# Exploring a nanobody's interface with an antibiotic biosynthesis monooxygenase

The target is an antibiotic biosynthesis monooxygenase from Acidobacteriota.

Target sequence: MCKKDTTQLVCIAEFFALNGKEQELLAVLHSLMGPTHKEPGCLRYELNQDCDDPRRITFVEKWKDRDAFDQHCATSYIKNFFDHVRPTFVERFEVKLYWEVLS

Starting nanobody, numbered sequentially along the chain: QVQLVESGGSLVQPGGSLRLSCAASGRTSRIKTMGWFRQAPGKEREFVAAIRLSDGSTNYADSAKGRFTLSRDNTKNTVYLQMNSLKPDDTAVYYCAASRTDLLMGLEGPVDYWGQGTQVTVSS

Structure prediction before any mutation:
Amino acid sequence: MCKKDTTQLVCIAEFFALNGKEQELLAVLHSLMGPTHKEPGCLRYELNQDCDDPRRITFVEKWKDRDAFDQHCATSYIKNFFDHVRPTFVERFEVKLYWEVLS
Amino acid sequence: QVQLVESGGSLVQPGGSLRLSCAASGRTSRIKTMGWFRQAPGKEREFVAAIRLSDGSTNYADSAKGRFTLSRDNTKNTVYLQMNSLKPDDTAVYYCAASRTDLLMGLEGPVDYWGQGTQVTVSS
Repeated sequence: MCKKDTTQLVCIAEFFALNGKEQELLAVLHSLMGPTHKEPGCLRYELNQDCDDPRRITFVEKWKDRDAFDQHCATSYIKNFFDHVRPTFVERFEVKLYWEVLS
Repeated sequence: QVQLVESGGSLVQPGGSLRLSCAASGRTSRIKTMGWFRQAPGKEREFVAAIRLSDGSTNYADSAKGRFTLSRDNTKNTVYLQMNSLKPDDTAVYYCAASRTDLLMGLEGPVDYWGQGTQVTVSS
């Protein structure tokens, strides 16, 4: 069973910047990488910008398990971003979780 | 495991009011956010409202603002959606949703548990 035999979790977090806020959003999202890479359960945390639409910015993430993702979401810097910083820069966002399908 | 049970859906006339309830049972200690989605026939499921259980912060879809109020009773692991000034466009199956994340989000965050839905019909 794919889900039960793998505990690792992939997250894709997509953000659409408010018009004219693309570079500020990119800088703010970039600032989350340092603290996040120090989290013991963080296996991957990569910031990406769409090749054609600079407003579309994504994190591609991998976590040791669901608890590691939940702990990430509970950190002060992630809560602060979503509660206080995000409304200034982000028009909309979506966060989706996936079980990794191994080769 | 977590089970979400909705109640309170019924037939009402335009301009009327309803109060929906959603009770959570099972291993509820990990639930951080609860809320409501709805799905009208032929449409995609859409976010209605969400509440963070720790502090009561709410987020509403534009279609719900000013008419719907989401509240919680943490002692009963229950959330309530008070729906006022109902319109035919509010006709839908309303689904309770819960998330293990402490992010105040609608469709933007992961939903871990879904209820079975309760029908709300607004017609004369």

All structures and outcomes here come from computer prediction, not from experiment.

## 1. Position 107

Mutating L to P at position 107, in the binder's CDR3 loop, ranks far worse than the starting design. L107 has no lasting target contact, yet with proline the complex cannot be modelled reliably. Proline restricts the backbone, so loop shape may be the cause.

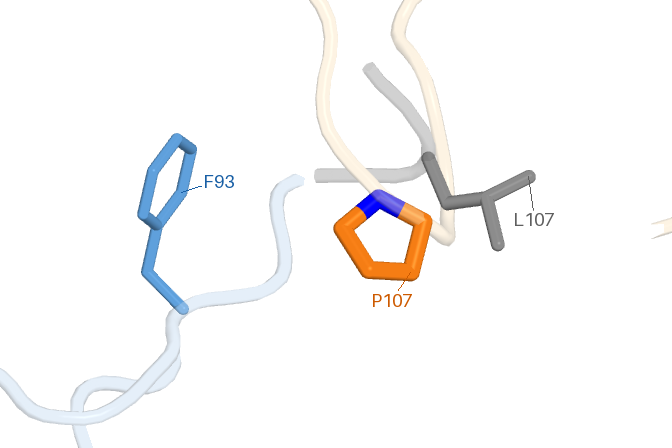
L to P at 107 near target F93, with the old side chain gray, the new one orange and target residues blue. Each close-up shows one of several predicted models, with close polar atoms joined by dashes; the discussion ignores those that don't recur across predictions.

## 2. Positions 100 and 108

Changing R to N at position 100 and E to L at position 108 is predicted to weaken binding greatly. In the incumbent, still the starting design, R100 forms salt bridges with target D67 and D70, and E108 rests on target F93. Neutral asparagine cannot replace those bridges, but the variant's placement is uncertain and neither mutation can be singled out.

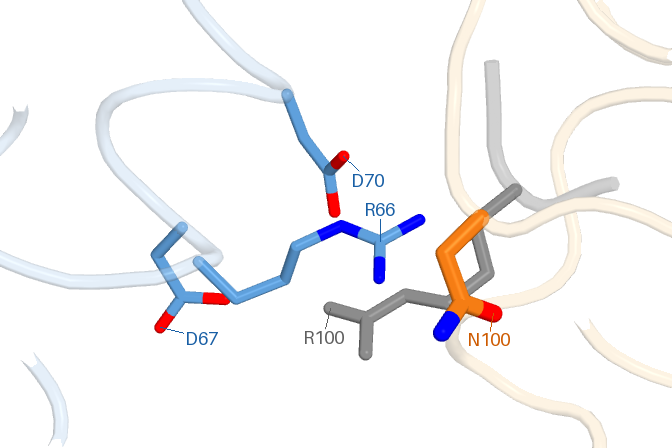
R to N at 100, with target R66, D67 and D70.

## 3. Position 108

E to Q at position 108 leaves the ranking about level. Glutamine lies against target F93 as glutamate does, while binder R100 and M105 lose touch with target R66 and F82, respectively. The charge at 108 seems to matter little, and the incumbent stays.

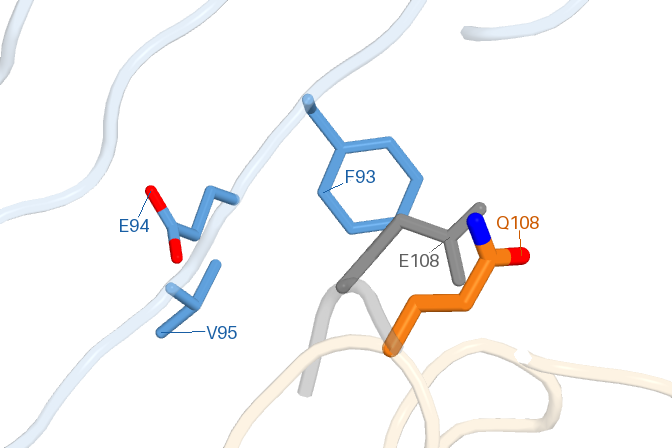
E to Q at 108, with target F93, E94 and V95.

## 4. Positions 102 and 110

The pairing of D to I at position 102 with P to R at position 110 ranks worse. Isoleucine touches target A74 but gives up aspartate's salt bridge with target K79. Arginine keeps proline's contact with target L97, loses V95, and brings positive charge near target R66. Either electrostatic change could be costly.

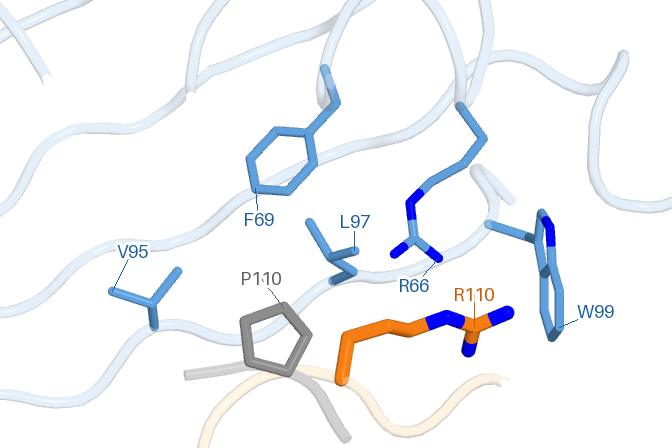
P to R at 110, with target R66, F69, V95, L97 and W99.

## 5. Position 100

On its own, R to L at position 100 is predicted to weaken binding. Leucine only grazes target R66 and D70, and the salt bridges to D67 and D70 disappear. Binder M105 also leaves target F82 and F93, and binder E108 approaches the like-charged target E94. Arginine's pairing with the acidic helix apparently outweighs its closeness to R66.

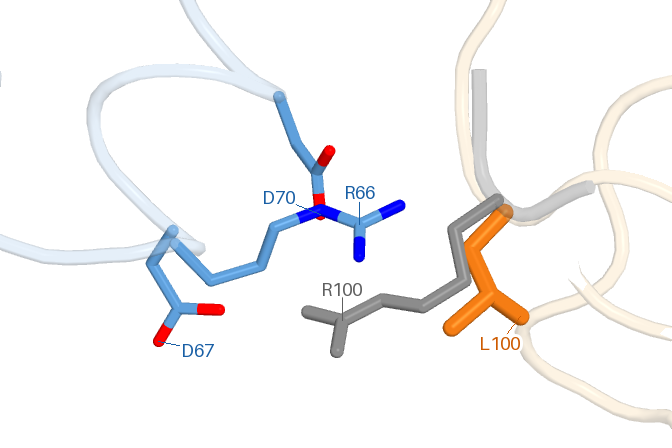
R to L at 100, with target R66, D67 and D70.

## 6. Positions 109 and 112

With G to R at position 109 and D to P at position 112, the variant ranks far worse and has no dependable docking arrangement. In the incumbent, G109 skims target V95 and D112 forms a salt bridge with target R66. Losing glycine's flexibility, losing the bridge or adding a rigid proline could each contribute.

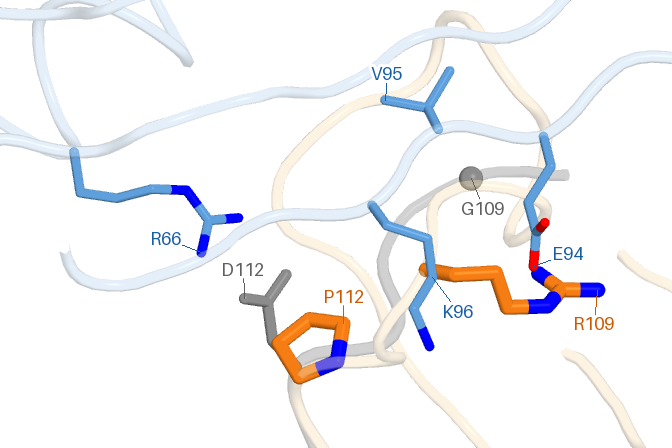
G to R at 109 and D to P at 112, overlaid on the earlier pose, with target R66, E94, V95 and K96.

## 7. Position 108

E to A at position 108 ranks better. Where glutamate lies against target F93, alanine nestles against F82 and V95. Binder L107 now reaches F93 and binder T101 hydrogen-bonds to target R66 and D70, although M105 leaves F82 and F93. Since glutamine makes little difference, small size probably helps more than neutrality, letting the loop settle into this hydrophobic patch. This variant becomes the incumbent.

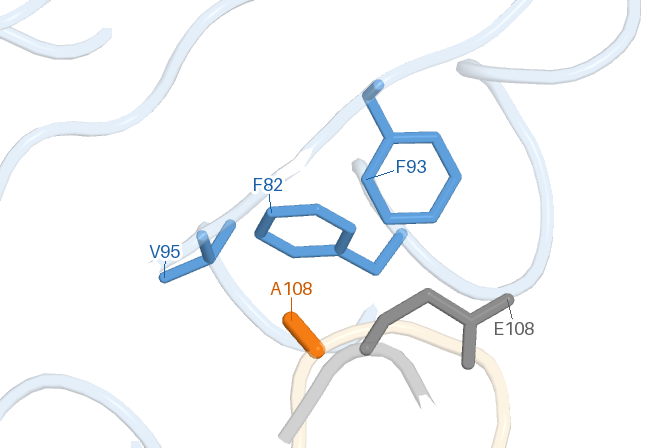
E to A at 108, the old binder overlaid on the new pose, with target F82, F93 and V95.

## 8. Position 104

Replacing L with Y at position 104 ranks worse than the A108 incumbent. Tyrosine hydrogen-bonds to target D83, which leucine only brushes. However, binder D102 loses target A74 and binder L103 loses target I78. The new bond may not repay the disturbance to its neighbours.

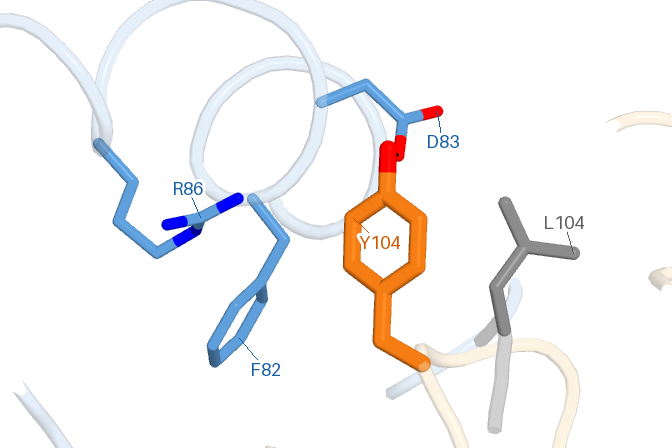
L to Y at 104, with target F82, D83 and R86.

## 9. Position 107

L to P at position 107, now alongside A108, is predicted to weaken binding. Leucine's contact with target F93 dwindles to a glancing one. Binder A108 picks up target E94, but binder D102 loses its salt bridge with target K79 and L103 slips off target I78, suggesting that proline's effect spreads along the loop.

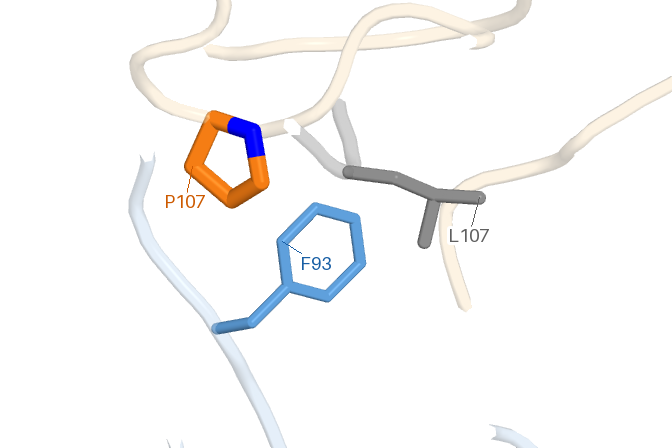
L to P at 107, the old binder overlaid on the new pose, with target F93.

## 10. Positions 107 and 110

Combining L to Q at position 107 with P to V at position 110 leaves predicted binding essentially unchanged. Glutamine keeps target F93, adds E94 and hydrogen-bonds to the backbone of F93 and V95. Valine, like proline, touches target F69 and L97. Binder M105 gains the hydrophobic patch, while R100 loses its bridge to target D70 and A108 leaves target F82. Gains and losses seem to cancel, and the incumbent stands.

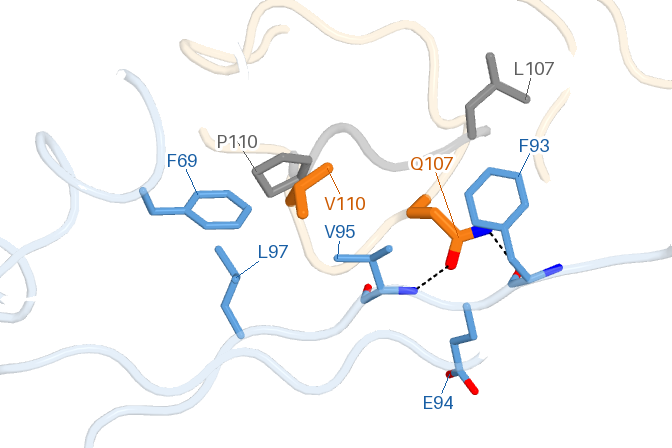
L to Q at 107 and P to V at 110, the old binder overlaid on the new pose, with target F69, F93, E94, V95 and L97.

## 11. Positions 103 and 107

L to Y at position 103, together with L to K at position 107, ranks far worse. L103 fits among target C73, I78, K79 and F82, whereas tyrosine trades I78 and K79 for V95. Lysine scarcely reaches target F93 and E94. The binder shifts, and its T101 loses the hydrogen bonds to target R66 and D70. The ring may be too bulky, though lysine could share the blame.

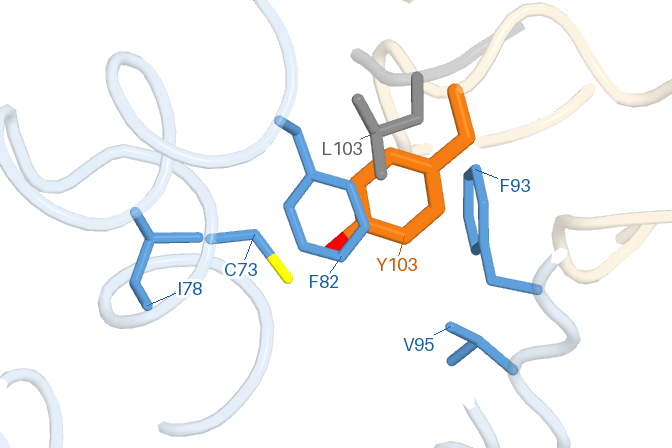
L to Y at 103, the old binder overlaid on the new pose, with target C73, I78, F82, F93 and V95.

## 12. Positions 103 and 107

A large weakening of binding is predicted for L to K at position 103 with L to S at position 107. The variant cannot be placed with confidence. Putting a charge in L103's mostly nonpolar niche and shortening the side chain that covers target F93 are both plausible causes.

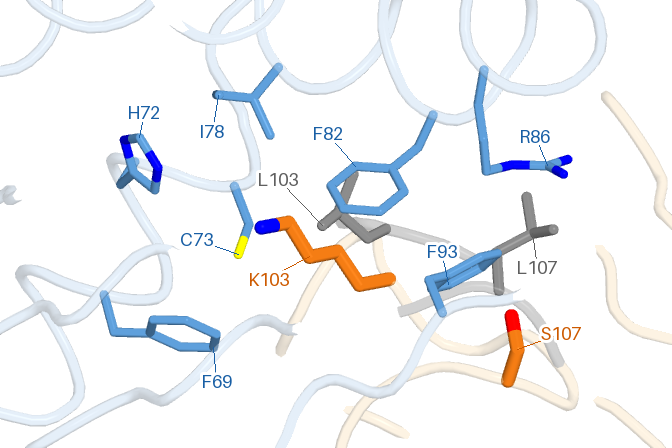
L to K at 103 and L to S at 107, overlaid on the earlier pose, with target F69, H72, C73, I78, F82, R86 and F93.

## 13. Positions 100 and 110

The variant with R to Q at position 100 and P to Y at position 110 ranks far worse, with no trustworthy binding geometry. Glutamine cannot reproduce arginine's salt bridge to target D70, and tyrosine may crowd the spot where proline meets target F69 and L97. Their effects cannot be separated.

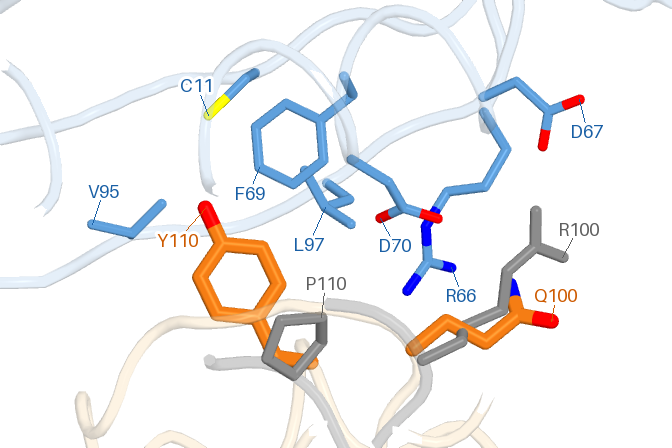
R to Q at 100 and P to Y at 110, with target C11, R66, D67, F69, D70, V95 and L97.

## 14. Positions 105 and 107

M to L at position 105, together with L to P at position 107, ranks far better. The incumbent's M105 has no consistent target contact, but branched, nonpolar leucine sits against target F82, F93 and V95. Position 107 lets go of F93. Binder A108 moves from F82 and V95 onto F93 and forms a backbone-to-backbone hydrogen bond with V95, while binder T101 loses its bond to target D70.

Proline alone ranks worse in this same background, so the gain appears to need L105. Whether proline assists it or is merely tolerated is untested. Both mutations join A108 in the new incumbent.

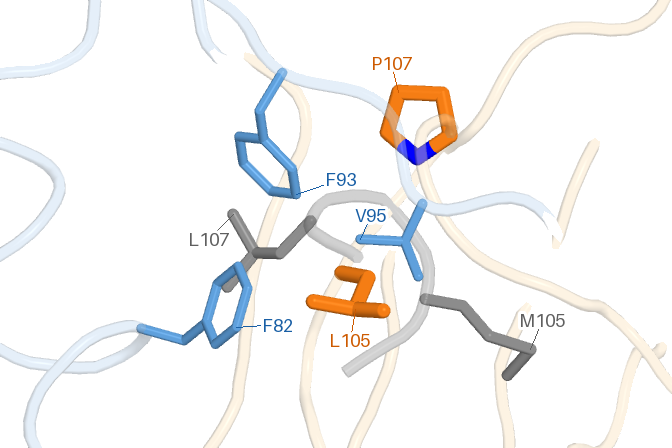
M to L at 105 and L to P at 107, the old binder overlaid on the new pose, with target F82, F93 and V95.

## 15. Position 30

In CDR1, R to Y at position 30 is predicted to weaken binding sharply. Arginine forms a salt bridge with target D67, while tyrosine finds no stable partner. This charge pair outside CDR3 appears to be an important anchor.

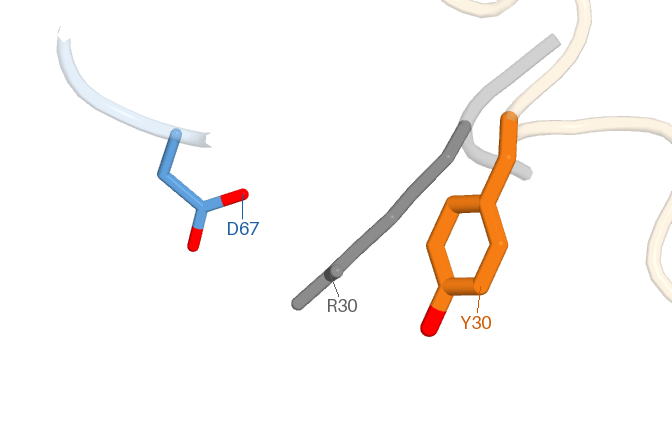
R to Y at 30, with target D67.

## 16. Position 109

Exchanging G for L at position 109 ranks far worse. Glycine lightly touches target V95, and leucine makes no persistent contact. The contacts do not explain so large a drop; perhaps the loop needs a backbone shape that glycine adopts most easily.

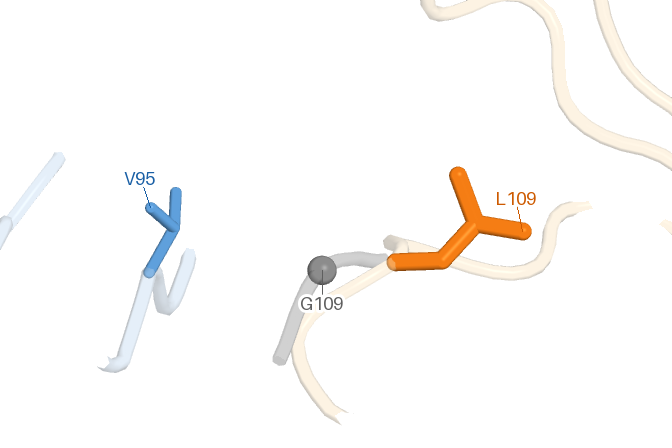
G to L at 109, with target V95.

## 17. Position 103

L to E at position 103 ranks far worse, and the modelled complex becomes unreliable. Leucine is surrounded by target C73, I78, K79 and F82. Burying a carboxylate there is probably too costly, even with K79 nearby.

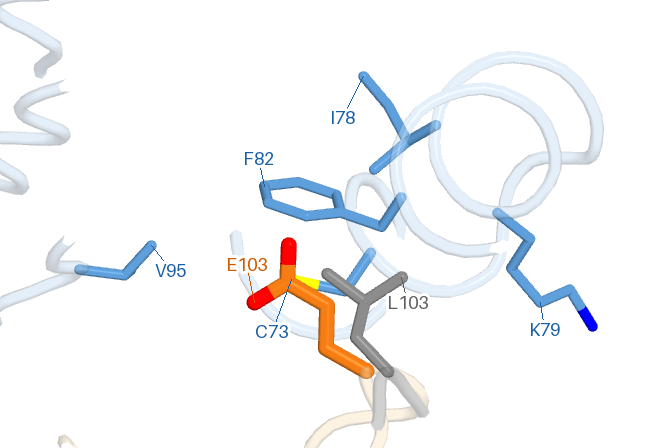
L to E at 103, overlaid on the earlier pose, with target C73, I78, K79, F82 and V95.

## The overall best design

Variant 14, carrying L105, P107 and A108, ranks far better than the start and has a confidently predicted interface.

Final sequence: QVQLVESGGSLVQPGGSLRLSCAASGRTSRIKTMGWFRQAPGKEREFVAAIRLSDGSTNYADSAKGRFTLSRDNTKNTVYLQMNSLKPDDTAVYYCAASRTDLLLGPAGPVDYWGQGTQVTVSS

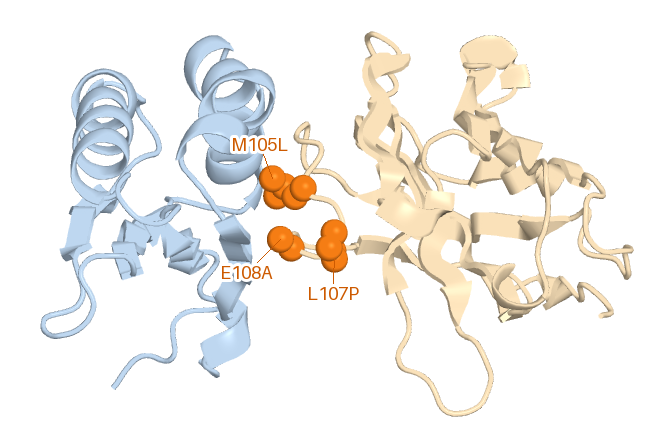
The final complex, target pale blue and binder pale orange, with side chains that differ from the start as orange spheres.

## What this target wants from a binder

The predictions favor a hydrophobic centre. Binder L103 fills the niche by target C73, I78 and F82, and L105 covers target F82, F93 and V95. A small alanine at 108 lies close to the target's strand, and a compact nonpolar residue at 110 meets target L97.

Around that centre, the predictions favor complementary charges. Binder R30 pairs with target D67, and R100 with D67 and D70, and replacing either arginine ranks worse. Binder R52, D102 and D112 pair with target D83, K79 and R66, respectively, though none is tested alone.

The changes to avoid are charge at 103, tyrosine at 104, loss of glycine at 109 and proline at 107 without leucine at 105. Bulky residues at 103 and 110 also look unfavorable, but appear only in double mutants.